Swapping side chains on a minibinder for a MarR family regulator

The target was a DNA-binding transcriptional regulator of the MarR family, from Rhizomicrobium. Its site spanned several helices and adjoining loops, where hydrophobic side chains lay among charged groups and exposed backbone.

Target sequence: MPKTIQNDLPFVLHDVARLMRTRFDQYARQFGMTRAQCVTLMKLECRPGMSQTELAAILEVEPITVARLIDRLEASGFVERRPDPSDRRMHRLHLLPAATPLIAEIDKYRAMAVAKLREVVDPADWEAAHRVLLQFKETLLTEGFGAPEGDQS

Starting minibinder, 90 residues: GSEEVKELMKEVKELLKKAQKLLDEGEEKVDTEAGKKLMKEVEEFSKKVEKVFPDNKEIKEKVKILLEPKTIQELFVALRLMEKALEAAM

A model of the two together, with the target as the first chain:
Amino acid sequence: MPKTIQNDLPFVLHDVARLMRTRFDQYARQFGMTRAQCVTLMKLECRPGMSQTELAAILEVEPITVARLIDRLEASGFVERRPDPSDRRMHRLHLLPAATPLIAEIDKYRAMAVAKLREVVDPADWEAAHRVLLQFKETLLTEGFGAPEGDQS
Amino acid sequence: GSEEVKELMKEVKELLKKAQKLLDEGEEKVDTEAGKKLMKEVEEFSKKVEKVFPDNKEIKEKVKILLEPKTIQELFVALRLMEKALEAAM
Repeated sequence: MPKTIQNDLPFVLHDVARLMRTRFDQYARQFGMTRAQCVTLMKLECRPGMSQTELAAILEVEPITVARLIDRLEASGFVERRPDPSDRRMHRLHLLPAATPLIAEIDKYRAMAVAKLREVVDPADWEAAHRVLLQFKETLLTEGFGAPEGDQS
Repeated sequence: GSEEVKELMKEVKELLKKAQKLLDEGEEKVDTEAGKKLMKEVEEFSKKVEKVFPDNKEIKEKVKILLEPKTIQELFVALRLMEKALEAAM
């Protein structure tokens, strides 16, 4: 493999992730939705009742961005805000029934996309890539990643 | 037959265009005058779909979704889901 910066594993990983996000965004537009809206619906299916603050942390966006996103999903009839019984100033986010068939279709798309990628590699290579990427993720989540080693005794 | 399904495909694409136009104009709810007019067309379309596919479970589910939207955006999603179901049945 050439050792140019464009062929380095981190840059290829970035490009694959970017392309996957681009393809999902194009798919979401068929339904008049953005990728962020579809991801939000999927997160709320997995964890109903999360707050906007919790969602903002998961999506890694500003709270105002989440508030606007939820306003649009609420106006579209896919999400509702419910008051928290223990703190009326806080709202918990819940899916409405109209979101169920859309989420099912999104799941079909994701399964098809994975299947297409699996078809171009041997199963052993797929499993190895998954294992390697999980190791990268764990290392990057370690506190102090990239901190200089030093004689700070 | 085949010609009936092709006609249904044409109709769902026209309904998608009408729903998209309402979304572009800023309509949100189906209970407006414009939304009710479109829903009448959707109900007529749904009857045709049921005649062509009386025993197709996936299409029956999409008909149910199509008949009860509260917002134009929900209707647009339902129409797109029906279009995909019709494509799969061709």

All structures and changes in binding described here were predicted by computation, and none was confirmed by measurement. The binder initially met the target mostly through its fourth helix, and each step made one or more swaps in the running best.

The first step was Glu74Leu, in the binder's fourth helix, where the glutamate had rested against target Ala98. The variant was a keeper, predicted to bind better, and became the running best. Leucine retained that contact and also reached target Ser76, Gly77 and Phe78, although binder Gln73 lost touch with Phe78. An uncharged side chain probably suited this partly hydrophobic spot better.

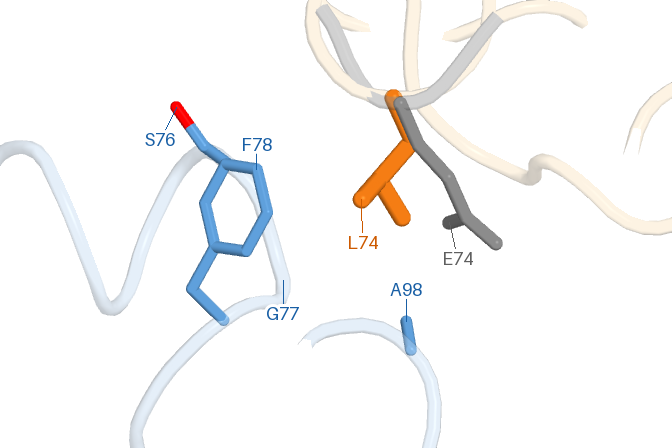
Glu74Leu beside target Ser76, Gly77, Phe78 and Ala98, with the old side chain gray, the new one orange and target residues blue. Dashes in these pictures mark polar contacts in a single prediction; the text follows the consensus of the predictions, so the two can differ.

Lys84Val changed a fourth-helix lysine that hydrogen-bonded to target Gln30 and lay against Phe31 and Glu105. The variant was predicted to bind less strongly and was set aside. Valine only grazed target Glu105. It has no polar tip for the hydrogen bond and seemed too short to cover the same surface.

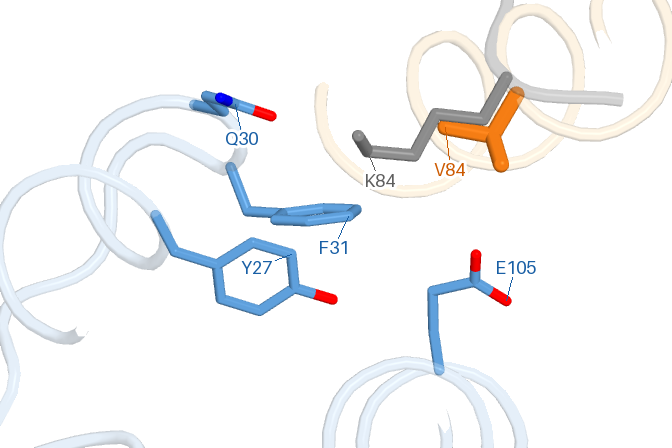
Lys84Val with target Tyr27, Gln30, Phe31 and Glu105.

Ile65Glu put a charge in the third helix, where isoleucine touched target Pro101. With this swap, the complex was expected to form about as readily, so isoleucine stayed. Glutamate touched the same proline, suggesting that this contact did not demand a fully hydrophobic residue. The salt bridge from binder Glu58 to target Lys108 disappeared without an evident net cost.

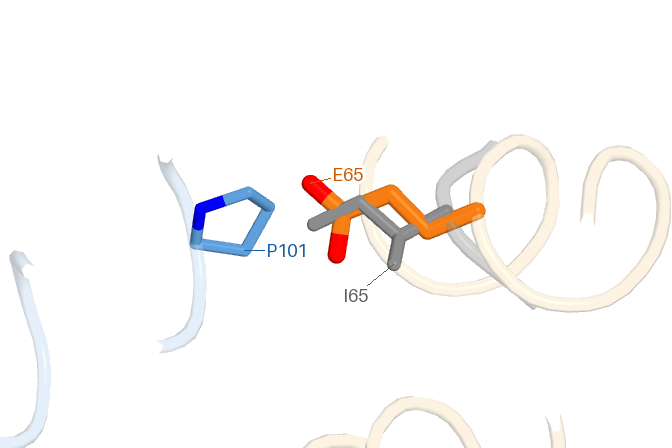
Ile65Glu next to target Pro101.

The next step combined Ile65Met/Gln73Tyr/Phe76Met/Val77Tyr. Binder Ile65 touched target Pro101. On the fourth helix, Gln73 hydrogen-bonded to the target's Phe31 backbone, while Phe76 and Val77 both pressed against that phenylalanine. The variant was dropped, with far worse predicted binding. It could not be placed reliably on the target. Bulky tyrosines may have crowded the interface, but no single swap could be blamed.

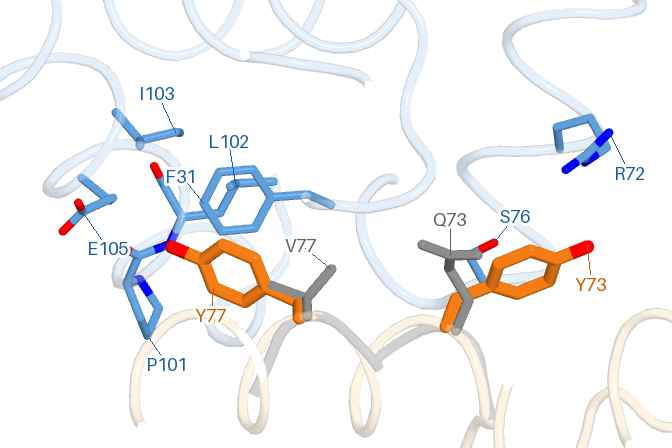
Val77Tyr and Gln73Tyr, overlaid on the earlier pose, near target Phe31, Ser76, Pro101 and Leu102.

Glu28Asp shortened a binder loop residue that had no consistent contact with the target. The variant was computed to bind far less strongly, and glutamate was retained. Aspartate brushed target Ala75 and Ser76, and binder Val77 gained contact with target Phe78. These small changes did not explain so large a loss.

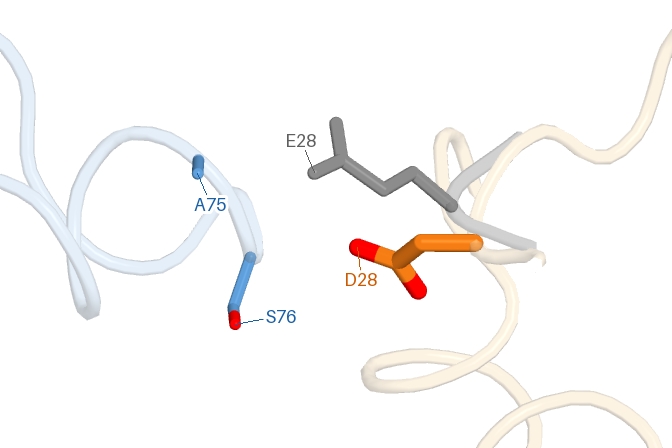
Glu28Asp near target Ala75 and Ser76.

Glu58Asp/Thr71Ala/Gln73Lys/Arg80Lys altered a set of polar contacts. Glu58, in the binder's third helix, paired with target Lys108. Loop residue Thr71 and fourth-helix Gln73 and Arg80 hydrogen-bonded to the target backbone at Ser76, Phe31 and Gln30, respectively. The complex was predicted to form far less readily, and the swaps were discarded. All those polar links vanished, though Lys73 found the backbone of target Gly32. Much of the packing survived, which suggested that touching the same surface could not replace well-placed polar groups.

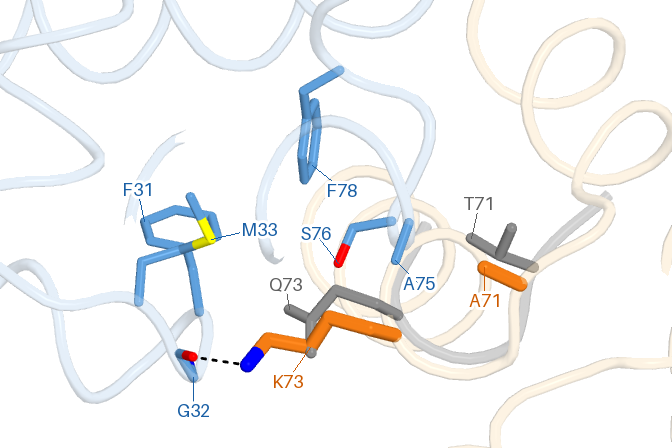
Gln73Lys and Thr71Ala with target Phe31, Gly32 and Ser76.

In Glu58Leu/Gln73Tyr/Leu81Val/Lys84Arg, the swaps fell on the binder's salt bridge to target Lys108, its hydrogen bonds to Phe31 and Gln30, and its fourth-helix Leu81, which lay among target Phe31, Pro101 and Glu105. This variant was a drop, predicted to bind far worse. No dependable arrangement of the complex emerged, so the cause remained open. Gln73Tyr had appeared in an earlier loss too, but never alone.

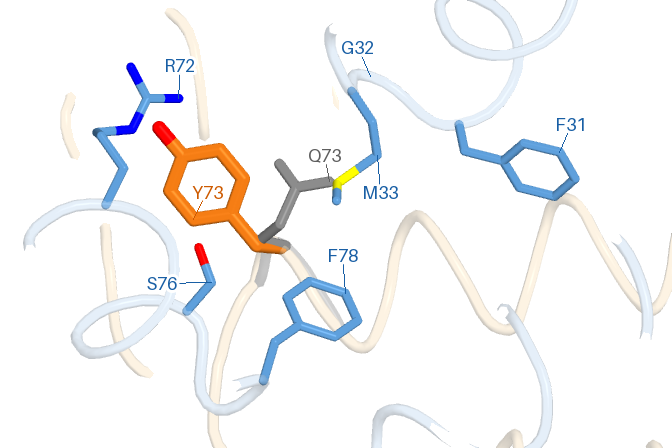
Gln73Tyr, overlaid on the earlier pose, among target Phe31, Gly32, Ser76 and Phe78.

Glu58Phe/Leu74Ala/Arg80Ile/Lys84Glu came next. Binder Glu58 paired with target Lys108, binder Leu74 covered the patch around target Phe78, and binder Arg80 and Lys84 both hydrogen-bonded to target Gln30. Modelled binding was far weaker, leaving the running best unchanged. The variant's position on the target was uncertain. Removing polar partners while shrinking the leucine plausibly took away too much at once.

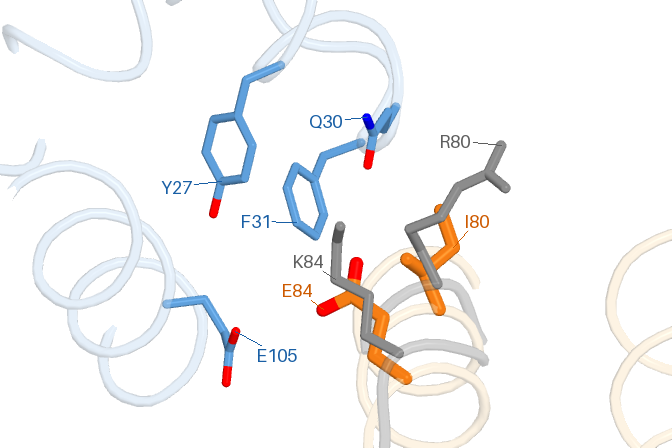
Lys84Glu and Arg80Ile with target Tyr27, Gln30, Phe31 and Glu105.

Glu3Pro/Leu23Lys/Thr32Ile/Leu74Gln mostly changed binder residues without lasting target contacts: Glu3 and Leu23 in the first helix and Thr32 in a loop. Leu74 lay against target Ser76, Gly77, Phe78 and Ala98. With these swaps, the complex was expected to form more readily, and all were carried into the running best.

Gln74 still touched target Phe78 and Ala98 but now hydrogen-bonded to the backbone of Ser76 and Gly77. Binder Gln73 and Val77 also reached target Phe78, and binder Lys23 skimmed target Gly32. A neutral amide can satisfy exposed backbone while the carbons behind it pack, so glutamine offered a plausible explanation, though its effect was not isolated.

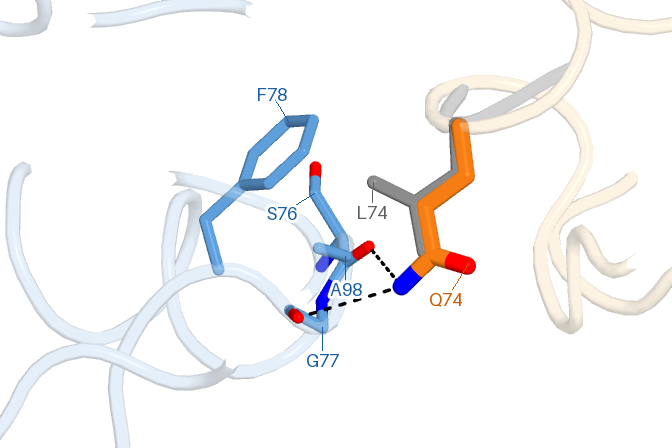
Leu74Gln beside target Ser76, Gly77, Phe78 and Ala98.

Glu58Asp/Thr71Ile/Gln74Arg/Leu81Ala changed the partner of target Lys108, the threonine and glutamine bonded to the target's Ser76 backbone, and the leucine lying against target Phe31 and Pro101. The variant was rejected, its computed binding far worse. It had no trustworthy placement from which to read contacts. Lost backbone bonds and a gap left by alanine were both possible causes.

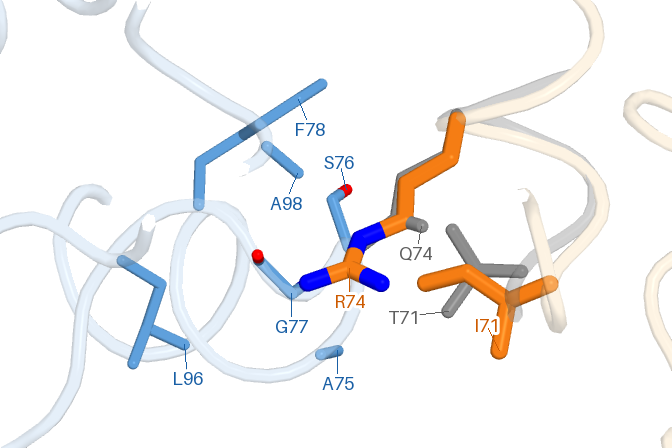
Gln74Arg and Thr71Ile, overlaid on the earlier pose, with target Ser76, Gly77, Phe78 and Ala98.

Pro3Glu/Ala34Lys/Ile65Val/Leu81Met restored the binder's original residue 3 and changed Ala34 in its second helix, neither in steady contact with the target. Ile65 and Leu81 both touched target Pro101, the leucine also meeting Phe31 and Glu105. The variant was predicted to bind more strongly and became the running best.

Val65 kept the proline contact, while Met81 lay along target Pro101, Leu102 and Glu105, leaving Phe31. Binder Lys62 gained a salt bridge to target Glu105, although binder Glu58 now sat near that like charge and Gln73 lost contact with target Phe78. Flexible methionine and the new charge pair may have fitted this target helix better, but the credit belonged to the set.

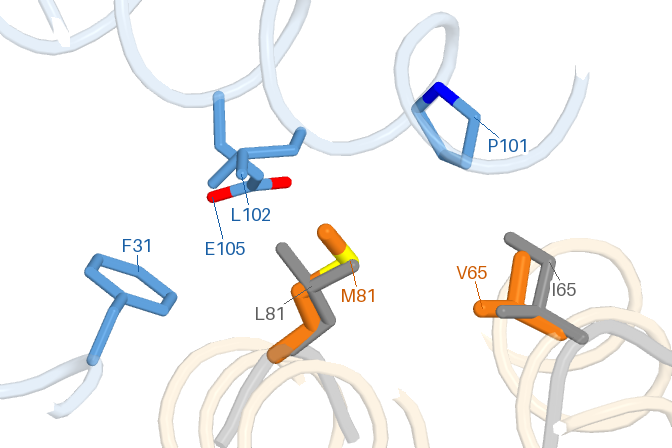
Leu81Met and Ile65Val with target Phe31, Pro101, Leu102 and Glu105.

Glu28Trp/Lys62Tyr/Gln73His/Lys84Arg followed. By now binder Glu28 formed a salt bridge with target Arg72, as third-helix Lys62 did with target Glu105. Binder Gln73 bonded to the target backbone at Phe31 and Gly32, and Lys84 to target Gln30. The complex was predicted to form less readily, so none of the swaps was kept. His73 and Arg84 preserved those hydrogen bonds, and Tyr62 made its own to target Glu105 and Lys108, but Trp28 found no stable partner. Losing the salt bridges may have outweighed the new contacts.

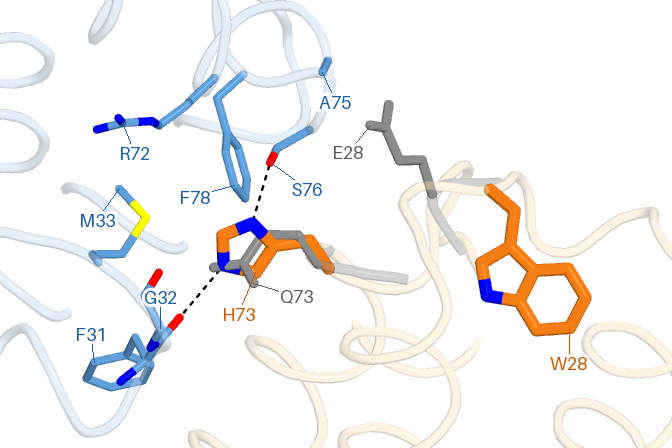
Gln73His and Glu28Trp with target Phe31, Gly32, Arg72, Ser76 and Phe78.

Thr71Tyr replaced the binder loop threonine that sat against target Ser76 and hydrogen-bonded to its backbone. The variant was a drop, expected to bind far worse. Tyrosine spread over target Ala75, Ser76 and Gly77 but lost the hydrogen bond. Its hydroxyl sits much farther from the main chain than threonine's, and broader contact apparently could not make up for that.

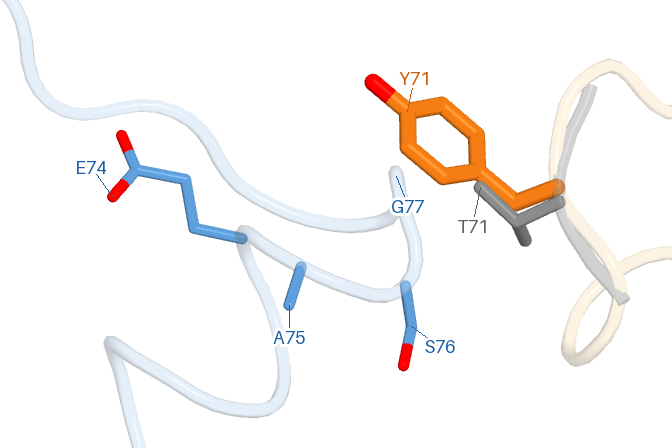
Thr71Tyr beside target Glu74, Ala75, Ser76 and Gly77.

Lys23Thr/Glu28Met/Lys62Trp/Gln73Val involved the binder's light touch on target Gly32, its salt bridges to Arg72 and Glu105, and its bonds to the Phe31 and Gly32 backbone. The variant was modelled as binding far less strongly and was not retained. No convincing complex was obtained. The new side chains could not supply those salt bridges or the glutamine's hydrogen bonds, which may have mattered together.

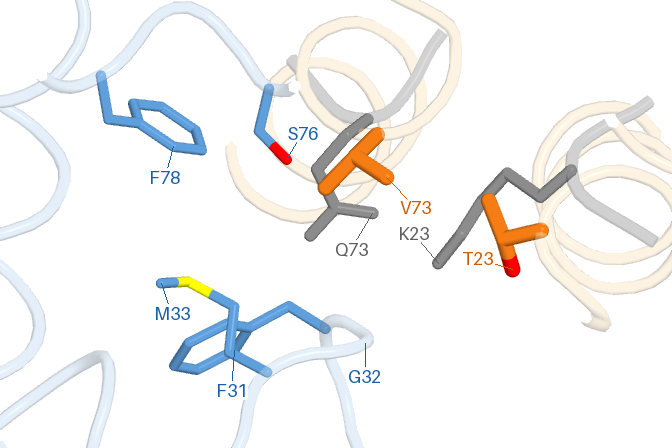
Gln73Val and Lys23Thr near target Phe31, Gly32, Met33 and Ser76.

In Lys23Thr/Glu58His/Phe76Gln/Met81Ala, the outgoing lysine grazed target Gly32, the glutamate paired with Lys108, the phenylalanine leaned on Phe31, and the methionine covered Pro101, Leu102 and Glu105. After these swaps, the complex was expected to form far less readily, and the running best stood. The binding geometry was unresolved, though stripping large hydrophobic side chains from the fourth helix was a plausible contributor.

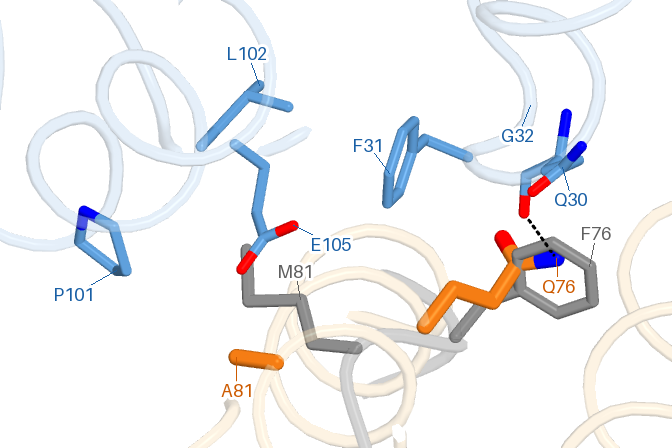
Phe76Gln and Met81Ala with target Phe31, Pro101, Leu102 and Glu105.

Gln73Lys changed only the binder glutamine that touched target Ser76 and hydrogen-bonded to the backbone of Phe31 and Gly32. The variant was discarded, with far worse predicted binding. Lysine kept the target Gly32 bond and Ser76 contact but lost the bond to Phe31, as it had in the earlier combination. This spot seemed to favor the shape and neutrality of an amide over a longer, charged side chain.

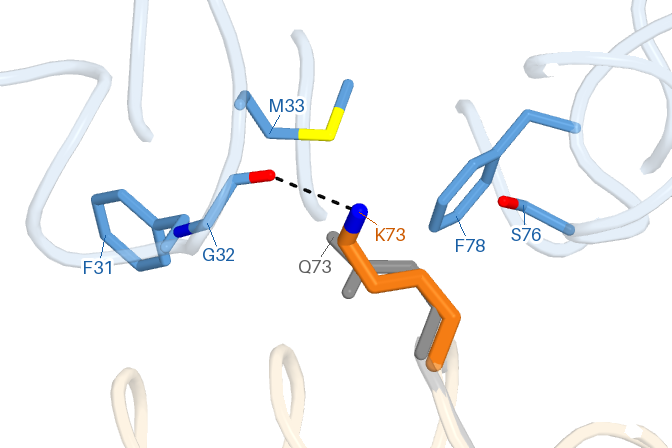
Gln73Lys among target Phe31, Gly32, Met33, Ser76 and Phe78.

The best design overall was the one produced by Pro3Glu/Ala34Lys/Ile65Val/Leu81Met. It differed from the start by Leu23Lys/Thr32Ile/Ala34Lys/Ile65Val/Glu74Gln/Leu81Met and was predicted to bind far better, with a confidently modelled interface.

Final sequence: GSEEVKELMKEVKELLKKAQKLKDEGEEKVDIEKGKKLMKEVEEFSKKVEKVFPDNKEIKEKVKVLLEPKTIQQLFVALRMMEKALEAAM

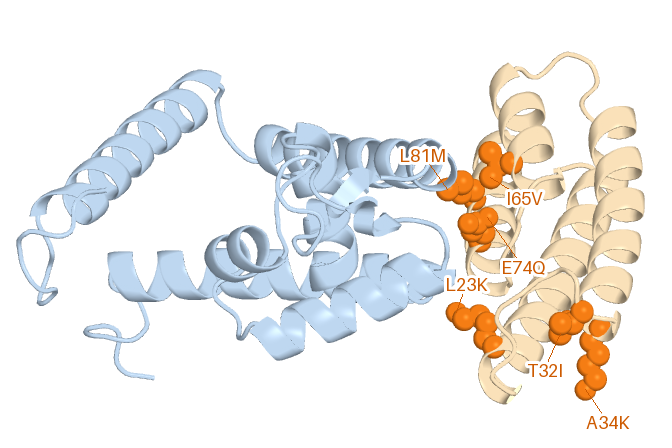
The whole final complex, with the target pale blue, the binder pale orange and side chains that differ from the start as orange spheres.

The predictions favored a binder with a hydrophobic center, in which Phe76, Val77 and Met81 covered target Phe31, Pro101 and Leu102. Beside it they favored neutral polar side chains matched to exposed backbone: Thr71 for target Ser76, Gln73 for target Phe31 and Gly32, and Gln74 for target Ser76 and Gly77. Leucine also did better than glutamate at binder position 74. Long, basic Arg80 and Lys84 reached target Gln30, while binder Glu28, Glu58 and Lys62 paired with target Arg72, Lys108 and Glu105, respectively. Binder position 65 was comparatively tolerant.

The clearest things to avoid, each shown by a lone swap in the binder, were a bulky tyrosine at 71, lysine at 73, a short valine at 84 and, for unclear reasons, aspartate at 28. The case for the hydrophobic center and the salt bridges rested mainly on modelled contacts and combined swaps, and was less certain. On the whole, the predictions favored keeping well-placed hydrogen bonds to the target backbone over trading them for more surface contact.